The starting design is an 88-residue minibinder of strands and helices, and the model cannot place it with confidence anywhere on its target, an Fe2OG dioxygenase domain-containing protein from Pseudomonadota. Every structure and every effect on binding described here is computed, not measured.

Target sequence: MYLWDPLKDFIAYVLGKSSLYRFADPLGACSINVFVNGGKHGWHFDESEFTVTLMLQQPRHGGSFEYVPRIRGLPNERQIVANVLRGGRDHVLELPFKPGTLLIFGGSLTLHRVTVVTGSLKRLVPVLCYSEQTDQRNSDAVRTLFWGRAKPIRQQTAHD

Starting design: MKVKVKSITAKLTDKDGKPFILRIIIEYNDDGPIIIQIESPELLKLFEKNIEEFLKAFEKIFKSLRKNIKSVEIDGIKIVFYDEEDEQ

Backbone model:
Amino acid sequence: MYLWDPLKDFIAYVLGKSSLYRFADPLGACSINVFVNGGKHGWHFDESEFTVTLMLQQPRHGGSFEYVPRIRGLPNERQIVANVLRGGRDHVLELPFKPGTLLIFGGSLTLHRVTVVTGSLKRLVPVLCYSEQTDQRNSDAVRTLFWGRAKPIRQQTAHD
Amino acid sequence: MKVKVKSITAKLTDKDGKPFILRIIIEYNDDGPIIIQIESPELLKLFEKNIEEFLKAFEKIFKSLRKNIKSVEIDGIKIVFYDEEDEQ
């Protein structure tokens, strides 16, 4: 089992955090997402607070990361999600793909997907999940937001 | 929406003494993801070939950034750091 503690420490440095913890669900090591021709990942939210992805190999076509930033908990969340699932593009952003891109996002709050991969080159993306909380959720909120959004991101009880 | 960019530039020296540049570009978005680009063909080759070797190189870069060390050597590659404000 290989631990990527130097990467965790770098992520904490970039986020301005004193500590991060690996998410308690079965991430004892890096998960590598592999998408072959026809592979995709539909619109979803993650369970982890912080999701870190590293583009190892870019596919020939498709496999784009699309997202709708930090909509979980907004008054119009359900309307936005419904519109996006029906193919609406008004709130949808896309990130450029290239090898060596490391992406840090609030996966529990950001609706995101990977578009269909086409061609013979696989999409290879290590995925790491982190939290400021150990195995415990904050008592005054069910979610912790990435960087100081208007929701009570930093209001945390009894941590570490 | 605001975008704030921070750049970290490291001067690297390969095992033959040839210098090259590594740039780490960090883009902070108020409402979006943080994007980190690593601009070094040499490190990207390690990334593609052997993720463990890449992470070892990245670890030494990260430790040097935290300790303000001007250079580090990884597998015969000398990595030289300088502050963004000192970049020529």

Following F47→V, in the binder's first helix, predicted binding is essentially unaltered. The binder has no dependable placement with either the aromatic ring or the smaller branched side chain, so there are no contacts to compare. The starting design remains the parent sequence, the best so far and the one that receives the next edit.

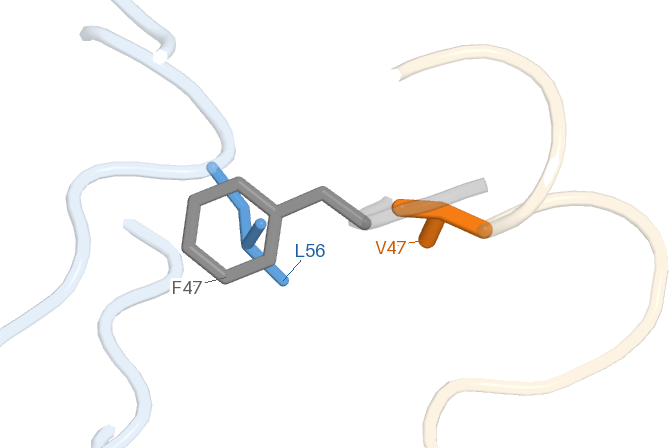
F47→V near target L56, with the old binder laid onto the new pose, the old side chain in gray, the new one in orange and the target in blue. Each close-up shows one of several predicted models, with close polar atoms joined by dashes; the text counts only contacts that most of the models share.

Per the model, N29→R, in the second strand, probably enhances recognition of the target. The binder now settles into a defined position, with R29 hydrogen bonding to target Y67 and lying against target L95. Arginine offers both a long aliphatic stem and a polar tip, which plausibly lets it serve two neighbors that the short asparagine could not. This variant becomes the parent sequence.

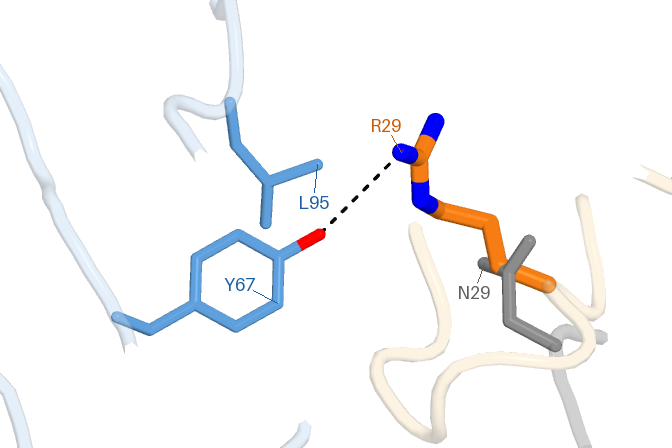
N29→R with target Y67 and L95.

What P33→V, F47→A, F58→M and E59→A together produce is tighter predicted binding. In the third strand, V33 keeps proline's contact with target Y67 and trades L95 for L103. A47 retains target L56 but gives up L54. In the second helix, M58 loses the phenylalanine's contact with target L7, while A59 rests on target P6, which the glutamate only grazed. Contact with target I104 passes from binder I36 to I34, and binder Q37 gains a hydrogen bond to target T101. Valine suits a strand better than proline does and may help it settle, but no edit can be credited alone. All four are carried forward.

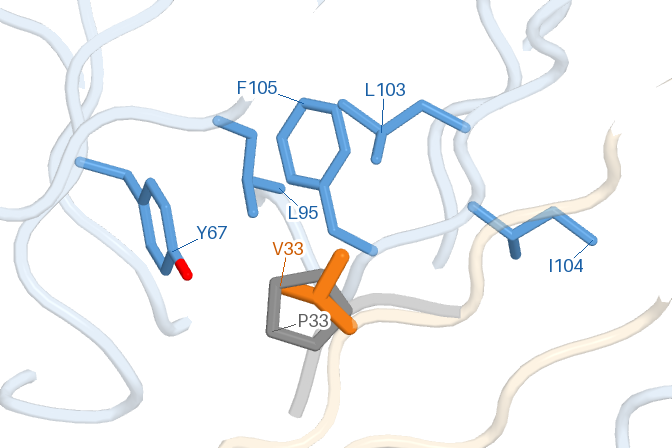
P33→V with target Y67, L95, L103, I104 and F105.

Following Q88→N, at the binder's C-terminus, computed binding stays about the same. Neither amide makes a lasting contact with the target, so shortening the side chain has little to act on. The edit is not kept.

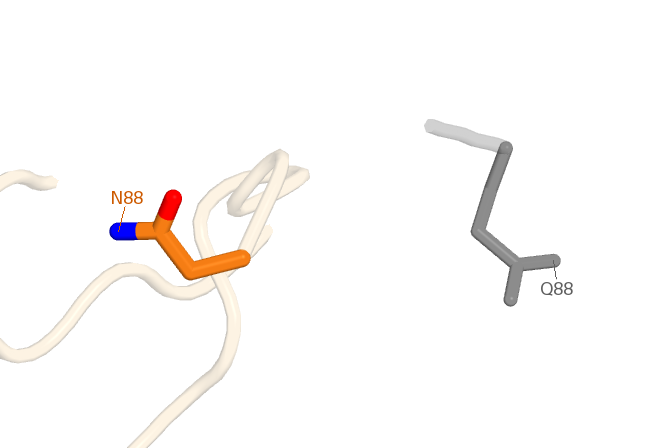
Q88→N, with the old binder laid onto the new pose and no target residue close enough to draw.

Per the model, K63→R, in the second helix, probably leaves recognition intact. Both long, positively charged side chains lean on target P6, and contact with target L7 merely passes from binder F62 to L55. The parent sequence keeps its lysine.

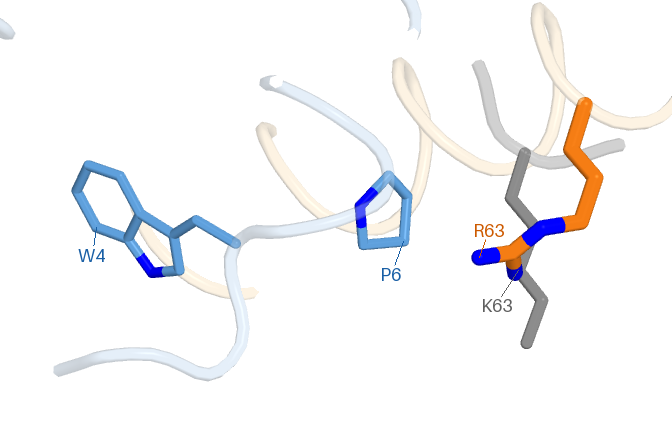
K63→R with target W4 and P6.

What K56→L produces, in the same helix, is much the same predicted binding. Neither the lysine nor the leucine engages the target consistently, so the added hydrophobicity apparently finds no use. The edit is left behind.

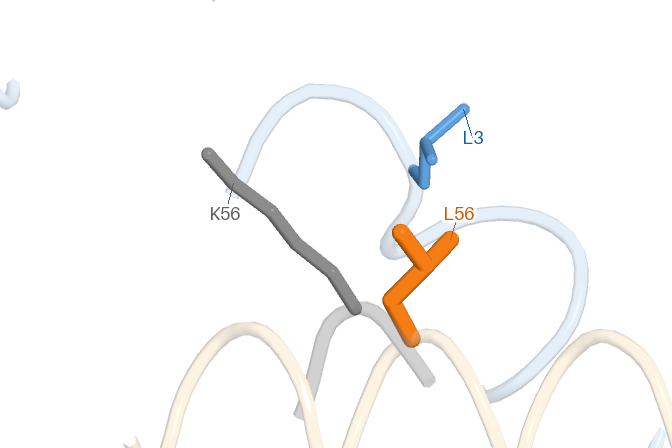
K56→L near target L3.

Following K6→R, Y28→L, D30→N and L44→G, predicted binding is reduced and the binder shifts position. R6 loses the lysine's glancing contact with target Y13. L28 loses both the tyrosine's packing against target V14 and its hydrogen bond to that residue's backbone, while N30 preserves the backbone hydrogen bond to target R70. G44 has no side chain to cover target P99 and G100 as the leucine did. Binder F54 also leaves target L54, and a new salt bridge from binder E39 to target K98 does not make up the difference. The losses at 28 and 44 are plausible causes, though this variant cannot separate them. None of the edits is kept.

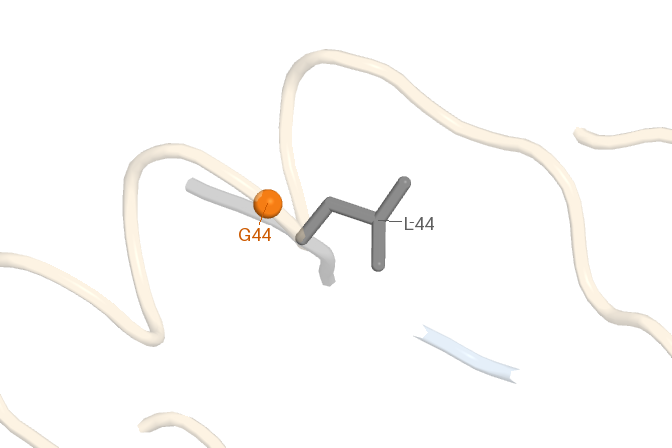
L44→G, with the old binder laid onto the new pose and no target residue close enough to draw.

Per the model, R66→A, in the second helix, probably leaves recognition as it is. Arginine lies against target D9, and alanine touches both D9 and F10. The positive charge seems to contribute little here, despite the acidic neighbor. The parent sequence retains R66.

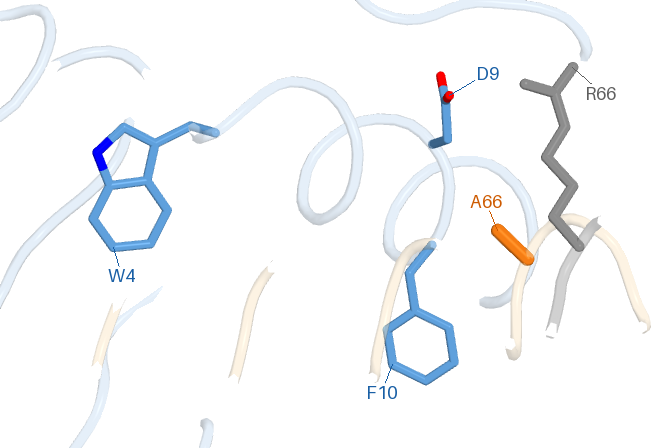
R66→A with target W4, D9 and F10.

What V33→I, E52→K, F54→W and A59→L produce is essentially unaltered binding in the prediction. I33 adds target L95 and F105 to the valine's Y67 and L103, and W54 reaches beyond target L54 to L56 and G100. L59 moves from target P6 to L3, while position 52 stays out of contact with either charge. Binder I51 picks up target Q57 and binder F62 picks up L102, but binder Q37 loses its hydrogen bond to T101. The larger side chains touch more of the target for no net benefit, perhaps because gains and losses cancel. The parent sequence stands.

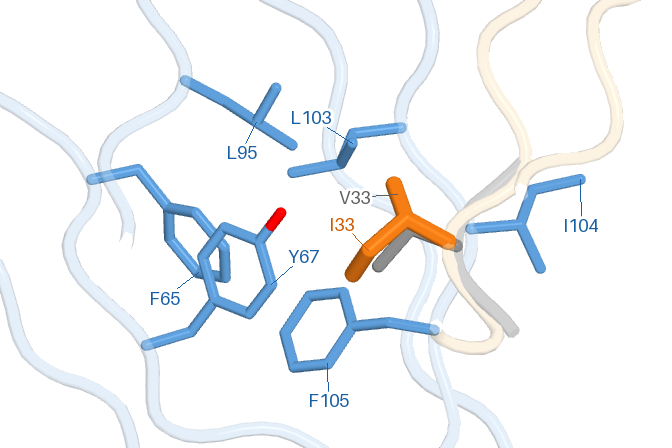
V33→I with target F65, Y67, L95, L103, I104 and F105.

Following D30→Y, in the loop between the second and third strands, modelled binding is about the same. The aspartate's backbone hydrogen bonds to target R70, whereas the tyrosine holds no consistent contact. That bond therefore looks dispensable on its own. The edit is not carried forward.

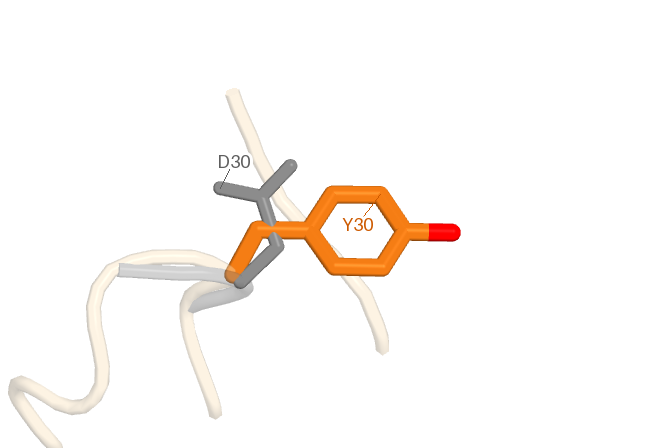
D30→Y, with no target residue close enough to draw.

Per the model, I36→Y, in the third strand, probably enhances recognition. Tyrosine preserves the isoleucine's contacts with target F10, V14 and L102, as well as the backbone pairing with L102, and extends to I104. The ring likely fills more of this hydrophobic patch, where a target helix meets a target strand. Around it, binder I38, F62 and R66 gain target G100, L102 and Y13 respectively, while binder Y28 lets go of V14 and K63 of P6. This variant becomes the parent sequence.

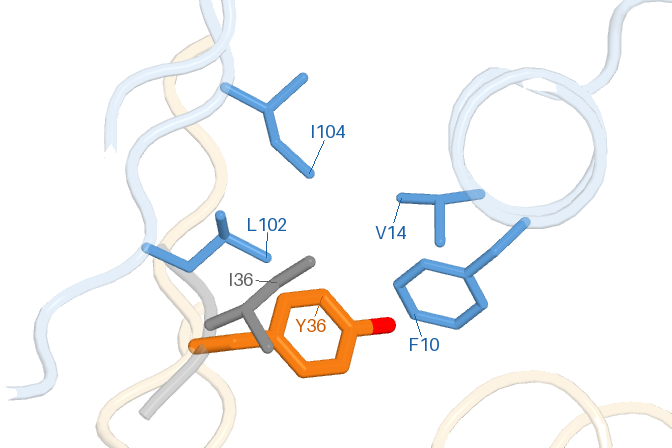
I36→Y with target F10, V14, L102 and I104.

What I35→L produces, one position earlier, is weaker predicted binding. Isoleucine rests on target L95, but leucine turns to T101 and L103, and binder I34 loses target I104. New contacts from binder A47 to target L56 and from A59 to target L7 do not compensate. The two side chains are the same size, so shape is the likely issue: isoleucine branches next to the backbone, which favors a strand. I35 stays.

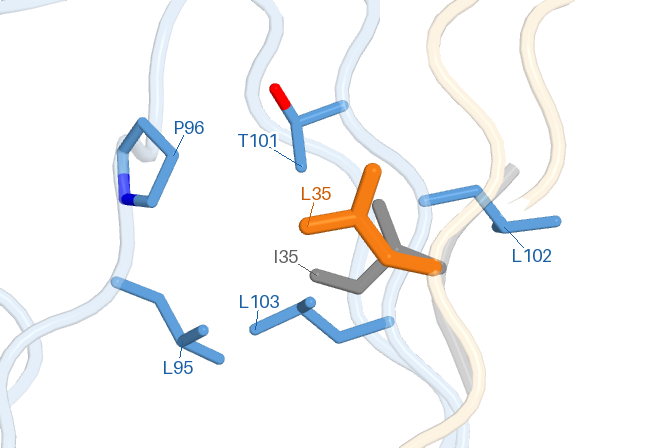
I35→L with target L95, P96, T101, L102 and L103.

Following D31→N, I38→G, L55→N and R66→F, predicted binding is sharply reduced, and the binder no longer has a reliable placement. In the parent sequence, D31 hydrogen bonds to target Y67, sits against Y67 and P69, and bonds through its backbone to R70. I38 covers target G100 and pairs with its backbone, L55 touches target W4, and R66 touches target Y13. Glycine could loosen the paired strand, and asparagine at 55 puts a polar group against a hydrophobic surface, but the collapse cannot be traced to one edit. All are discarded.

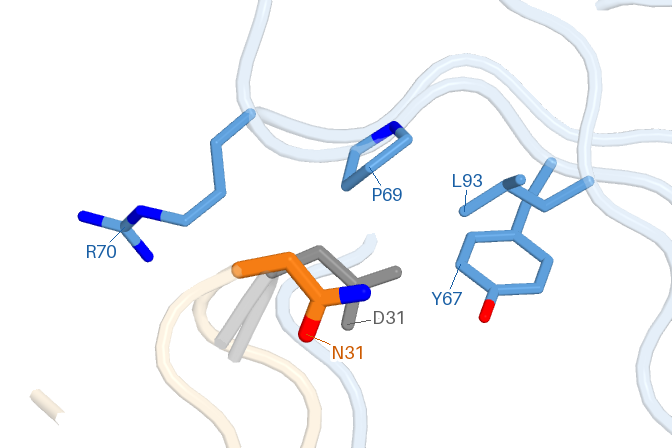
D31→N with target Y67, P69, R70 and L93.

Per the model, F54→L, in the second helix, probably impairs recognition. Phenylalanine spans target L54 and L56, whereas leucine only brushes target L54. Binder I34 also loses target I104, and binder L55 loses W4. The site appears to need the reach of an aromatic ring, which fits the tolerance of tryptophan in the earlier combined variant. F54 is retained.

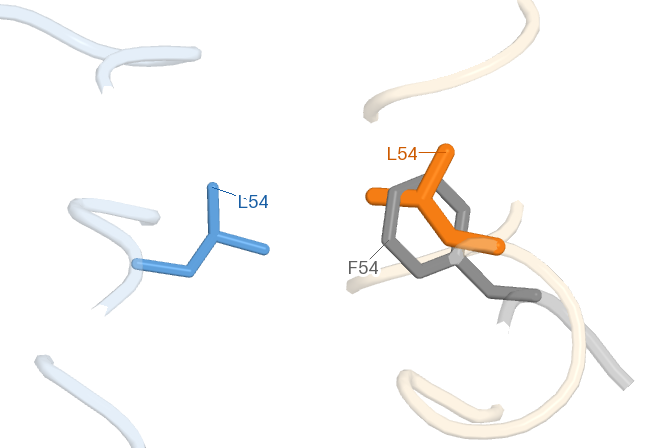
F54→L beside target L54, with the old binder laid onto the new pose.

What L44→R produces, in the first helix, is much weaker predicted binding. Leucine sits against target P99, but arginine hardly reaches it, and binder I38 loses its packing against target G100. A flexible, charged side chain is probably a poor cover for this nonpolar turn. Glycine also gave up this contact, in a variant with other edits that likewise fared worse. The parent sequence keeps L44.

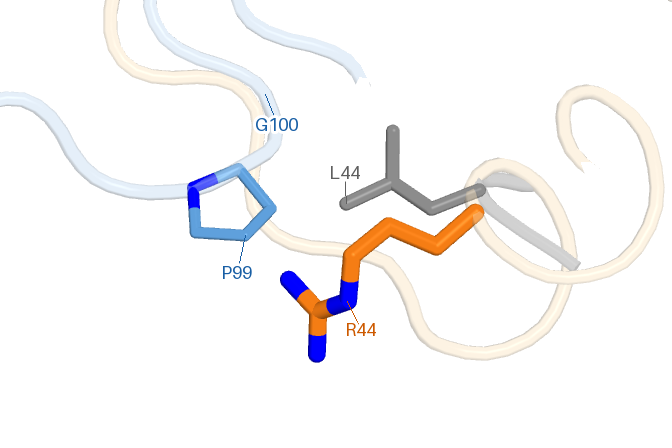
L44→R with target P99 and G100.

Following A57→I, in the second helix, predicted binding is enhanced, although neither residue has a sustained contact with the target. The changes lie nearby: binder A47 gains target L56 as I51 and F54 lose it, I51 gains target C30, and binder K56 leaves target L3. The larger side chain may adjust how the helix sits within the binder, but the contacts do not explain the gain. The edit is carried forward.

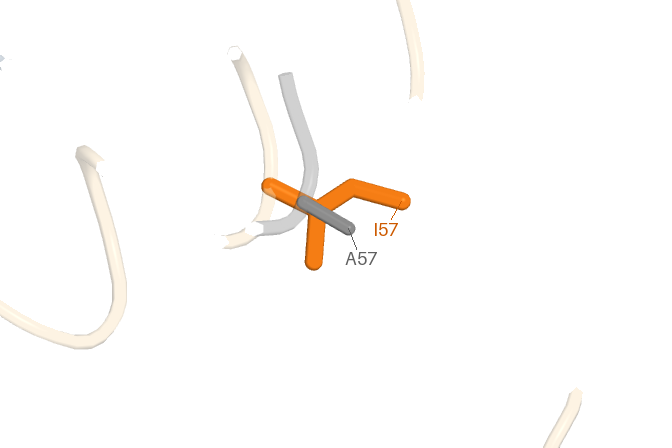
A57→I, with no target residue close enough to draw.

Per the model, I38→V, in the third strand, probably impairs recognition. Valine keeps both the backbone pairing and the packing with target G100. The losses are elsewhere, as binder I34, A47 and F62 part from target I104, L56 and L102 respectively. The extra methyl group of isoleucine may help hold the surrounding interface in place. I38 is retained.

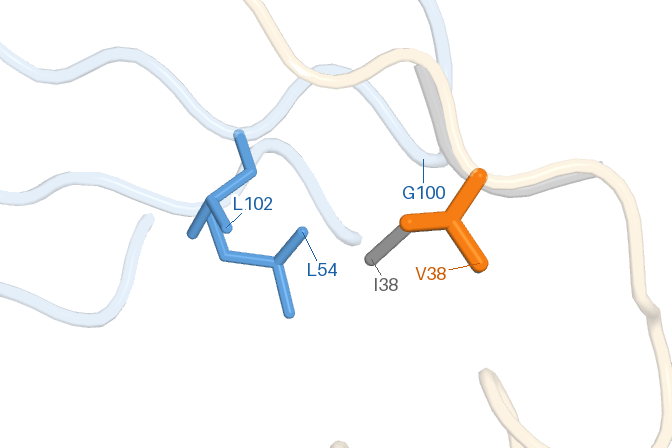
I38→V with target L54, G100 and L102.

What Q37→M, I51→L, A59→S and R66→Q produce is weaker predicted binding. Glutamine at 37 lies along target K98 and T101 and hydrogen bonds to T101 and the backbone of P99, whereas methionine loses those bonds and only skims G100 and T101. L51 keeps target P126 but loses C30, S59 keeps target P6 but loses L7, and Q66 still touches target Y13. Binder A47 also leaves target L56. The lost hydrogen bonds are a reasonable suspect, though no variant isolates them. These edits are not kept.

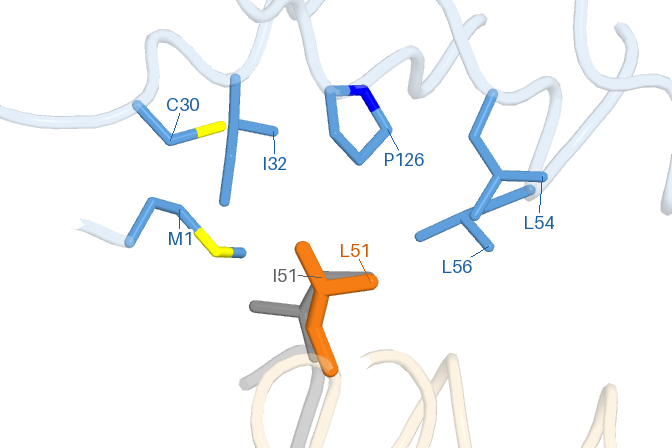
I51→L with target M1, C30, I32, L54, L56 and P126.

The best design overall is the one completed by A57→I, and it also carries N29→R, P33→V, I36→Y, F47→A, F58→M and E59→A. It is predicted to bind far better than the starting design, with a confidently modelled interface.

Final design: MKVKVKSITAKLTDKDGKPFILRIIIEYRDDGVIIYQIESPELLKLAEKNIEEFLKIMAKIFKSLRKNIKSVEIDGIKIVFYDEEDEQ

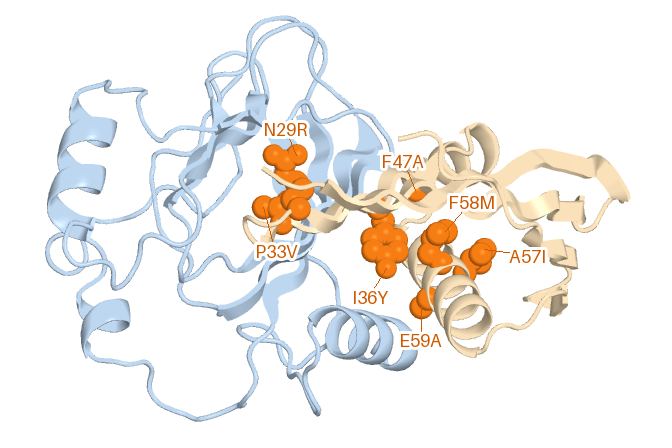
The whole final complex, with the target in pale blue, the binder in pale orange and the side chains that differ from the start as orange spheres.

On this target, the predictions favor a binder strand that pairs along the target's G100 to I104, through the backbones of binder I34, Y36 and I38. Tyrosine is preferred to isoleucine at 36, against target F10, L102 and I104. Isoleucine is preferred to leucine at 35 and to valine at 38, and a branched hydrophobic residue suits 33. Polar contacts sit toward either end of this strand: binder R29 and D31 hydrogen bond to target Y67, and binder Q37 to target P99 and T101. Of these, only R29 is supported by an edit made alone.

From the helices, the predictions favor leucine at 44 over target P99 and G100, an aromatic ring at 54 against target L54, and isoleucine at 57, whose benefit appears indirect. Nonpolar side chains complete the modelled surface, with binder A47 on target L56, I51 on target C30 and P126, and L55, A59 and F62 along the target helix bearing P6, L7 and F10. The single edits tried at binder positions 30, 56, 63, 66 and 88 make little difference. The predictions argue against arginine at 44 above all, then against trimming 38 or 54 or changing the branching at 35, and they give no reason to assume that a bulkier side chain helps simply because it touches more of the target.